The target is a cupin domain-containing protein from an unclassified Wolbachia, possibly a single domain of it.

Target sequence: MRDKISEMNPLSAKSDKQFHHYRDEYHIVLSGVGYVSLEDKEYAIAKDHMIEIPREVSHRIENRSTSFPLEIVEFQIGEHLSDNDIVRLDDVYGRF

Starting minibinder sequence: QSLSLPVRILKALANSRKSAPPEQRKIIVRMIIIVLKNMGVEGLDYERVERAALESPDVDGSPDVRRLLAVVERIIEEEEEAAQ

Folding the sequences together gives this model.
Amino acid sequence: MRDKISEMNPLSAKSDKQFHHYRDEYHIVLSGVGYVSLEDKEYAIAKDHMIEIPREVSHRIENRSTSFPLEIVEFQIGEHLSDNDIVRLDDVYGRF
Amino acid sequence: QSLSLPVRILKALANSRKSAPPEQRKIIVRMIIIVLKNMGVEGLDYERVERAALESPDVDGSPDVRRLLAVVERIIEEEEEAAQ
């Protein structure tokens, strides 16, 4: 299990759509508001929400605020955690 | 005065746990353990707490989990008092 802290600035705040083969992720919102896309569904997120992202589920996080950052802590859970365990769907579309 | 980042994380986890389903409460306990270890908090048997959380049908009824949560509450209270 590993943790990672990220801040999404309001003026540039849309992550790549991605999924992982060998880990689950849990995100805790520390401050701000935003949206998470899980597969084809979108959910509003806010402070103290926990978002469960199972392995193999594509996801994207977005901050639509023009004024406030979205701060998130990500926890990674799996038997073998690797920095290479990422499939980025936007890269597939943007790099032909 | 703002709370430190580890304490903000602990507070968010504690708040999220209050409304979490039982299986998510087990995961939240594991996340709290990670944060406390990274803070260098000693005096808890983290392996025993994690086992108790995973094996107990009532996570909140476990004495080991209650001790962990009491430590978390104390840390948050102390920093909130210092920030006033």
């Amino acid at each position: 299990m590993r943790d990672k802290i990220s801040e999404m600035n309001p003026l540039s705040a849309k992550s790549d759509k991605q999924f992982h083969h060998y880990r689950d992720e849990y995100h805790i919102v520390l401050s701000g508001v935003g949206y998470v896309s899980l597969e084809d569904k979108e959910y509003a997120i806010a402070k103290d929400h926990m978002i469960e992202i199972p392995r193999e589920v594509s996801h994207r996080i977005e901050n639509r605020s023009t004024s406030f950052p979205l701060e998130i802590v990500e926890f990674q859970i799996g038997e073998h955690l690797s920095d290479n365990d990422i499939v980025r769907l936007d890269d597939v579309y943007g790099r032909f | 005065q703002s709370l430190s980042l580890p304490v903000r994380i602990l507070k968010a986890l504690a708040n999220s746990r209050k409304s979490a389903p039982p299986e998510q409460r087990k995961i939240i306990v594991r996340m709290i353990i990670i944060v406390l270890k990274n803070m260098g908090v000693e005096g808890l048997d983290y392996e025993r707490v994690e086992r108790a959380a995973l094996e107990s049908p009532d996570v909140d009824g476990s004495p080991d989990v209650r001790r962990l949560l009491a430590v978390v509450e104390r840390i948050i209270e102390e920093e909130e008092e210092a920030a006033q």

All structures and effects on binding here are computed predictions, not measurements.

## Step 1: N15D/M31I

The binder's Asn15 hydrogen-bonds to and packs against the target's Asp48, while its Met31 rests on the target's Tyr26, Met50 and Phe75. With N15D/M31I, the binder is predicted to bind more weakly than the parent sequence, here the starting design.

The variant has no reliable placement. Aspartate may repel Asp48, and isoleucine, branched near the backbone, may fit poorly, but the two effects cannot be separated.

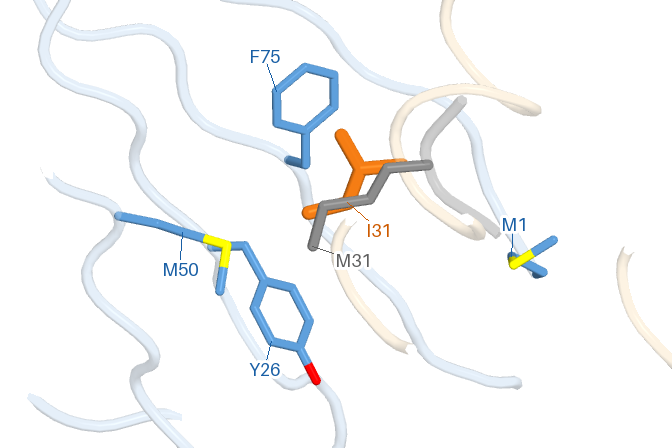
M31I beside the target's Met1, Tyr26, Met50 and Phe75, with the old side chain gray, the new one orange and target residues blue. In every panel, a dashed line is a polar contact in that particular model; the text follows the consensus of the predictions, so the two can differ.

## Step 2: M31H

This mutation changes only the binder's Met31, over that same patch. Applied to the parent sequence, M31H is predicted to disfavor binding.

The pose is again uncertain. A rigid, polar ring is probably a poor substitute for a flexible hydrocarbon-rich chain on this nonpolar surface.

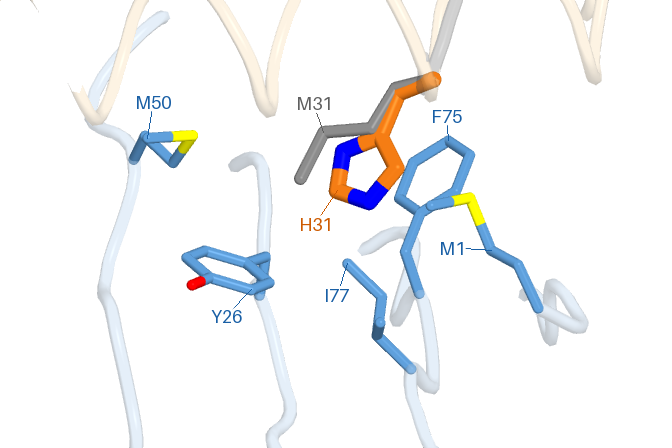
M31H laid onto the earlier design's pose, near the target's Tyr26, Met50 and Phe75.

## Step 3: Q24M

Gln24, in the binder's second helix, lies against the target's Met50. Predicted binding under Q24M is greatly improved, and the variant becomes the parent sequence.

Met24 packs against the target's Tyr26 and Glu52, and the binder's Met31 gains contact with the target's Met1. In this background, methionine plausibly extends the nonpolar face of the helix.

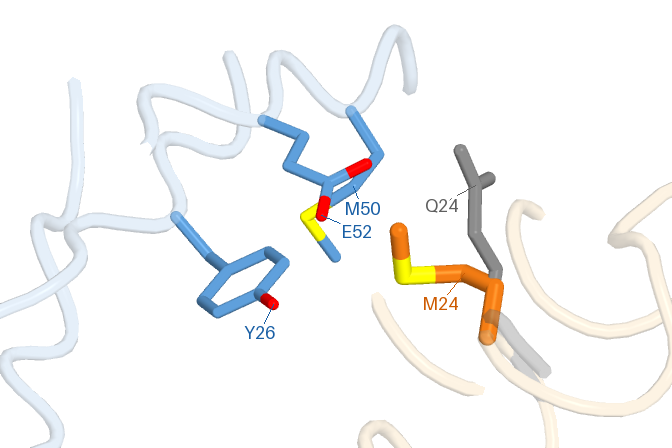
Q24M with the target's Tyr26, Met50 and Glu52.

## Step 4: L13Y

Leu13, in the binder's first helix, touches the target's Ile28 and Phe75. With L13Y, the model expects a much poorer binder than the parent sequence.

No dependable pose emerges. Tyrosine may be too bulky here, and its hydroxyl would find no partner in those two side chains.

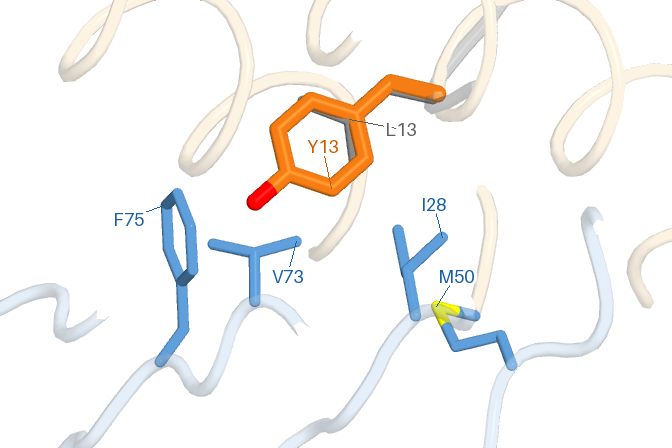
L13Y among the target's Ile28, Met50, Val73 and Phe75.

## Step 5: I9N/L13A/I28V

The binder's Ile9 contacts the target's Leu30 and Val73, its Leu13 the target's Ile28 and Phe75, and its own Ile28 the target's Met50. The predicted consequence of I9N/L13A/I28V is that binding worsens sharply.

The model cannot place this variant with confidence. Each mutation removes nonpolar surface from the interface, a likely cost, though their individual shares are unknown.

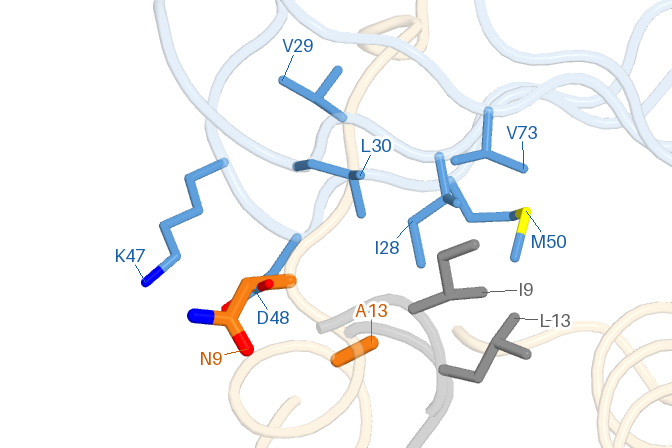
I9N and L13A laid onto the earlier design's pose, near the target's Ile28, Leu30 and Val73.

## Step 6: R8Y/I27M

The binder's Arg8 forms a salt bridge with the target's Glu71, and its Ile27 leans on the target's Tyr26. In silico, the affinity of R8Y/I27M declines steeply relative to the parent sequence.

Its binding mode is unresolved. Tyrosine cannot supply the positive charge for the salt bridge, but the more flexible Met27 could also contribute.

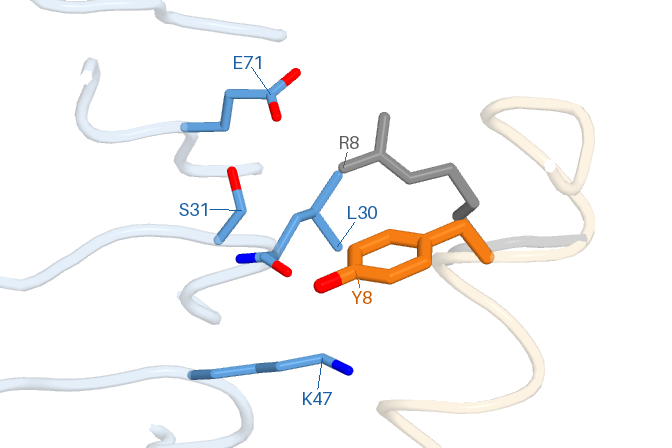
R8Y laid onto the earlier design's pose, near the target's Leu30, Lys47 and Glu71.

## Step 7: M31L/I34V

The binder's Met31 touches the target's Met1, Tyr26, Met50 and Phe75, and its Ile34 touches Met1, Arg2 and Phe75. The M31L/I34V binder is predicted to bind far more weakly than the parent sequence.

Leu31 keeps only Met1 and Phe75, and Val34 only Met1. Although the binder's Met24 gains the target's Met50, its Leu13 loses Phe75, its Arg30 loses Met1, and its Asn38 loses a hydrogen bond to Asp3. Shortening two neighbors on one helix face may loosen the packing, but neither can be blamed individually.

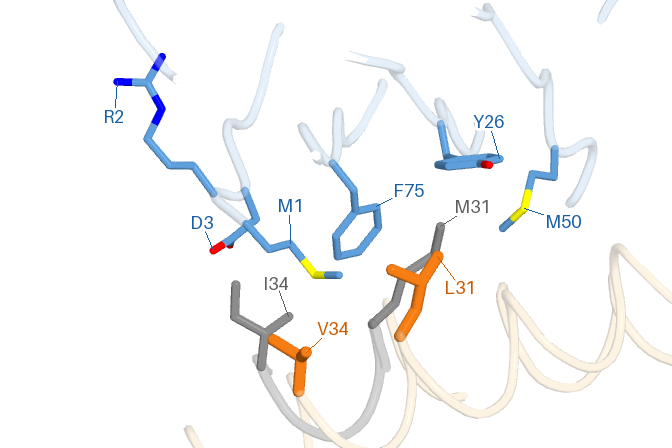
M31L and I34V with the target's Met1, Arg2, Tyr26, Met50 and Phe75.

## Step 8: I27T

The binder's Ile27 sits against the ring of the target's Tyr26. Applied to the parent sequence, I27T strongly disfavors binding in the model.

No trustworthy pose is found. Threonine retains the branching but is smaller and more polar, suggesting that this position needs hydrophobic bulk.

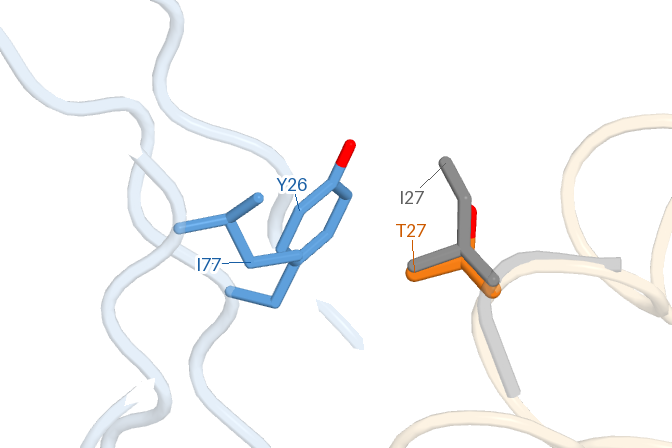
I27T near the target's Tyr26 and Ile77.

## Step 9: P6N/A12S/R67A

The binder's Ala12 packs against the target's Ile28, whereas its Pro6 (first helix) and Arg67 (fourth helix) make no consistent target contact. Binding under P6N/A12S/R67A is predicted to be improved, and all three mutations enter the parent sequence.

Ser12 keeps the Ile28 contact and adds a hydrogen bond to the target's Asp48, while Asn6 and Ala67 still have no regular partner. The new bond is an appealing explanation, but the other mutations could act through the binder's fold.

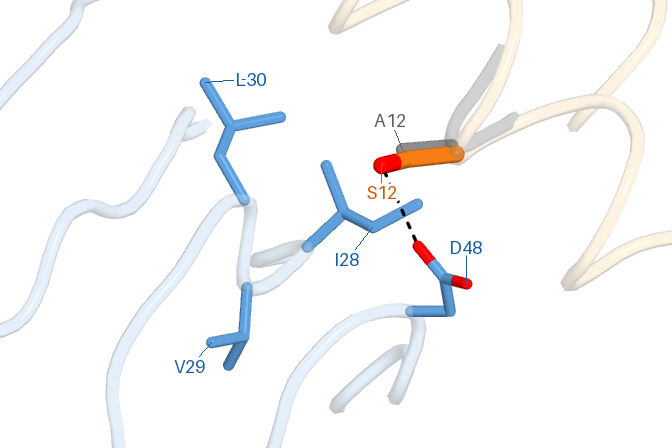
A12S with the target's Ile28, Val29, Leu30 and Asp48.

## Step 10: S16L

The binder's Ser16 only grazes the target's Ile28, Asp48 and Met50. S16L gives a binder predicted to be about on par with the parent sequence, which is retained.

Leu16 packs against all three, but the binder's Ser12 loses its packing with the target's Ile28, its Asn15 with Asp48, and its Met24 with Glu52. The gains and losses appear to cancel.

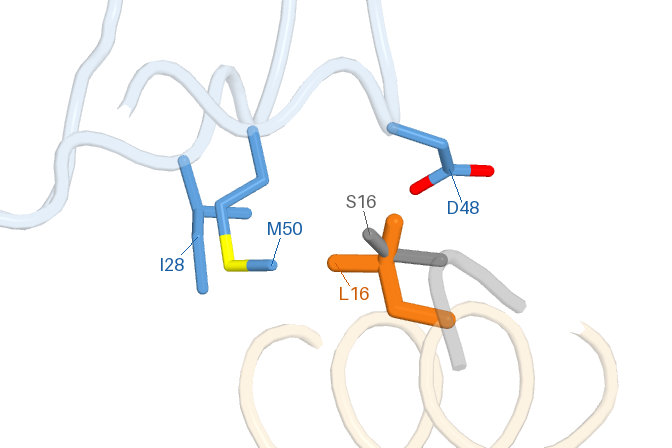
S16L with the target's Ile28, Asp48 and Met50.

## Step 11: S16Y/I27Y

These mutations replace the binder's lightly engaged Ser16 and its Ile27, which touches the target's Tyr26. For S16Y/I27Y, the prediction is that binding worsens greatly.

Tyr16 reaches the target's Met50, Tyr27 contacts the target's Ile77 instead of Tyr26, and the binder's Ile28 loses Met50. One or both large rings may disturb the fit.

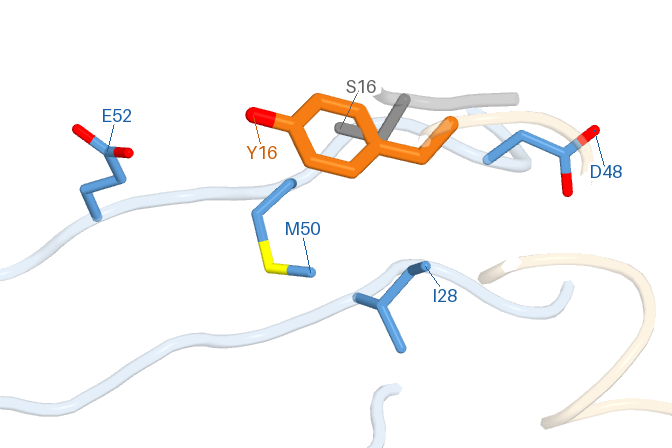
S16Y with the target's Ile28, Asp48, Met50 and Glu52.

## Step 12: M24Q/M31L

The binder's Met24 now touches the target's Tyr26, Met50 and Glu52, and its Met31 touches Met1, Tyr26, Met50 and Phe75. In silico, the affinity of M24Q/M31L improves over the parent sequence, and both mutations are carried forward.

Gln24 contacts only Met50, and Leu31 rests on Tyr26 and Phe75. The binder's Ile9 gains the target's Phe75, its Ser12 packs against Asp48, and its Ile27 gains Met50. Meanwhile its Leu13, Ile28 and Arg30 lose Phe75, Met50 and Met1, respectively.

These exchanges do not clearly explain the gain. The pair reverses step 3 and reuses a mutation from step 7, so the value of each residue probably depends on its neighbors.

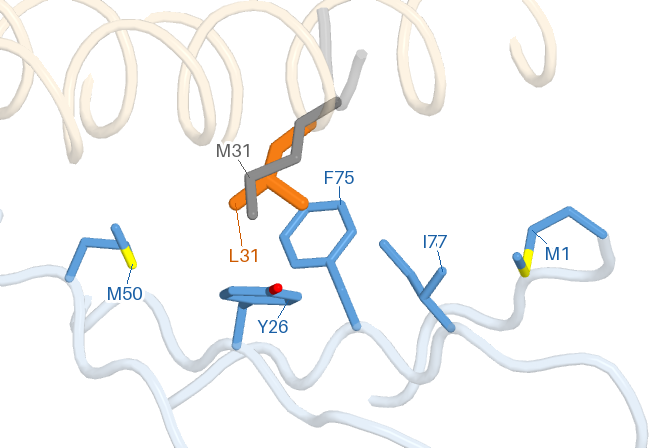
M31L with the target's Tyr26, Met50 and Phe75.

## Step 13: N15H/Q24N/I27T

The binder's Asn15 hydrogen-bonds to the target's Asp48, its Gln24 touches Met50, and its Ile27 touches Tyr26 and Met50. The N15H/Q24N/I27T binder is expected to bind much more weakly than the parent sequence.

Asn24 and Thr27 keep their partners, but His15 merely brushes Asp48, and the binder's Ser12 no longer packs against it. A looser hold on Asp48 may matter, as may I27T, which was costly alone in step 8.

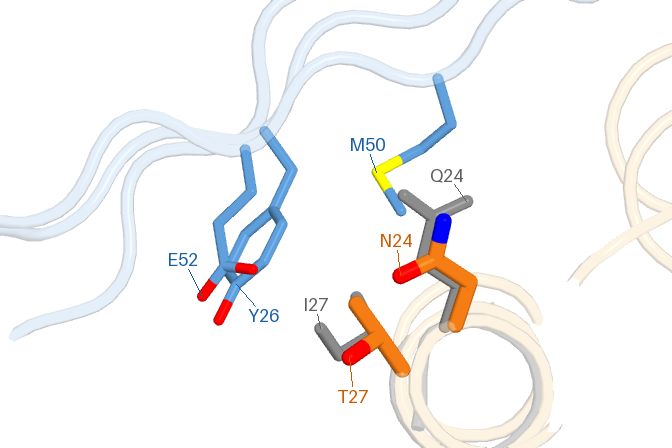
I27T and Q24N with the target's Tyr26, Met50 and Glu52.

## Step 14: R8K/I9L/I27L

The binder's Arg8 pairs with the target's Glu71 and packs against Leu30. Its Ile9 covers the target's Leu30, Val73 and Phe75, and its Ile27 meets Tyr26 and Met50. Applied to the parent sequence, R8K/I9L/I27L is predicted to disfavor binding heavily.

The complex cannot be modelled reliably. Since charge and hydrophobicity are conserved, side-chain shape probably matters at one or more of these positions.

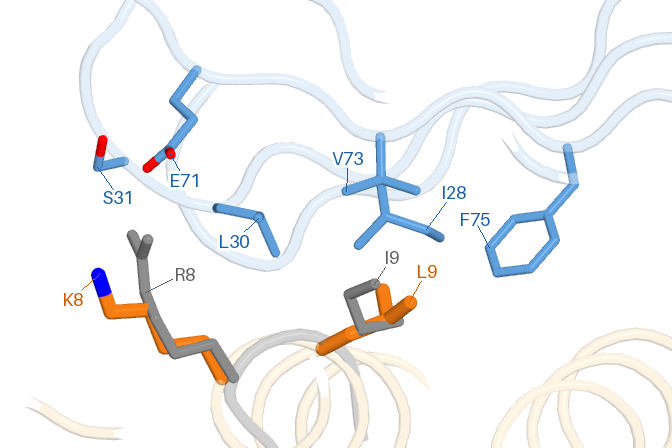
I9L and R8K near the target's Leu30, Glu71, Val73 and Phe75.

## Step 15: S16D

In the current parent sequence, the binder's Ser16 hydrogen-bonds to the backbone of the target's Asp48. Modelled binding under S16D is severely impaired.

The variant's placement is doubtful. Because leucine was tolerated here in an earlier background, a negative charge beside Asp48 is a likelier cause than loss of the hydroxyl alone.

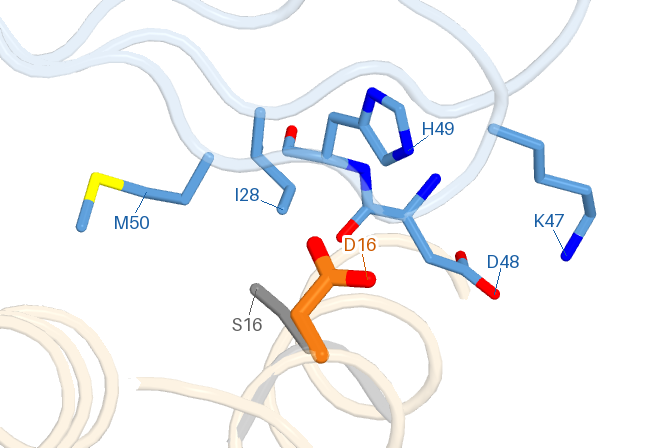
S16D laid onto the earlier design's pose, near the target's Lys47, Asp48 and Met50.

## Step 16: S12A/L31H

The binder's Ser12 packs against the target's Ile28 and Asp48 and hydrogen-bonds to the latter, while its Leu31 lies on the target's Tyr26 and Phe75. S12A/L31H yields a binder predicted to be far poorer than the parent sequence.

Ala12 loses the hydrogen bond and only skims the surface. His31 keeps both partners and the binder's Ile28 regains the target's Met50, but its Ile34 loses the target's Asp3, Phe75 and Ile77. Both mutations could contribute, and histidine at 31 was already unfavorable in step 2.

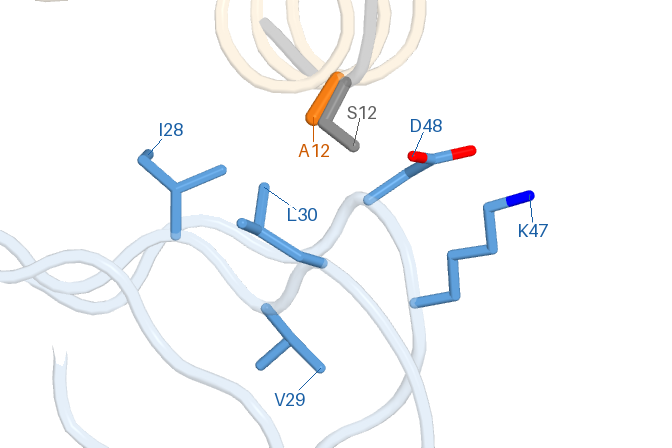
S12A with the target's Ile28, Val29, Leu30 and Asp48.

## The final design

The best design comes from step 12 and differs from the start by P6N/A12S/M31L/R67A. It is predicted to bind far better than the start, and its interface is modelled with confidence.

Final sequence: QSLSLNVRILKSLANSRKSAPPEQRKIIVRLIIIVLKNMGVEGLDYERVERAALESPDVDGSPDVRALLAVVERIIEEEEEAAQ

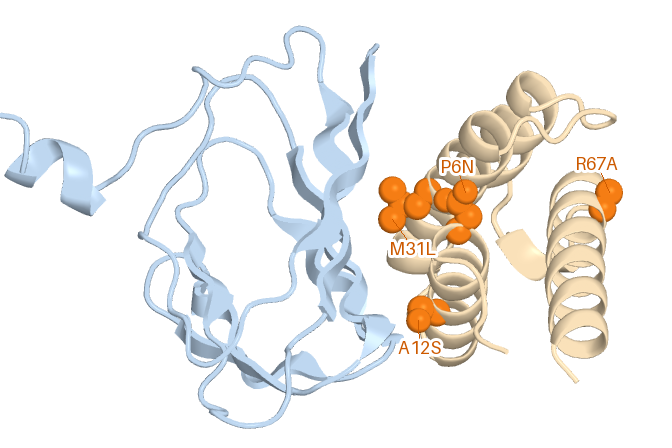
The final complex, with the target pale blue, the binder pale orange and side chains that differ from the start as orange spheres.

The predictions favor two helices laying aliphatic side chains across the target's strands. In the first, the binder's Ile9 covers the target's Leu30, Val73 and Phe75, and its Leu13 meets the target's Ile28. In the second, the binder's Ile27 covers the target's Tyr26 and Met50, its Leu31 covers Tyr26 and Phe75, and its Ile34 and Val35 also meet Phe75. Binder position 24 takes methionine alongside Met31, or glutamine alongside Leu31.

Around this core, the favored design offers the binder's Arg8 to the target's Glu71. It presents small, neutral hydrogen-bonding residues, Ser12, Asn15 and Ser16, to the target's Asp48, although leucine at 16 was also tolerated.

The predictions argue against acidic residues facing Asp48, tyrosine at binder position 13, threonine at 27 and histidine at 31. They also discourage shrinking several core side chains at once or assuming that conservative swaps are harmless, though such combined mutations leave the role of each position uncertain.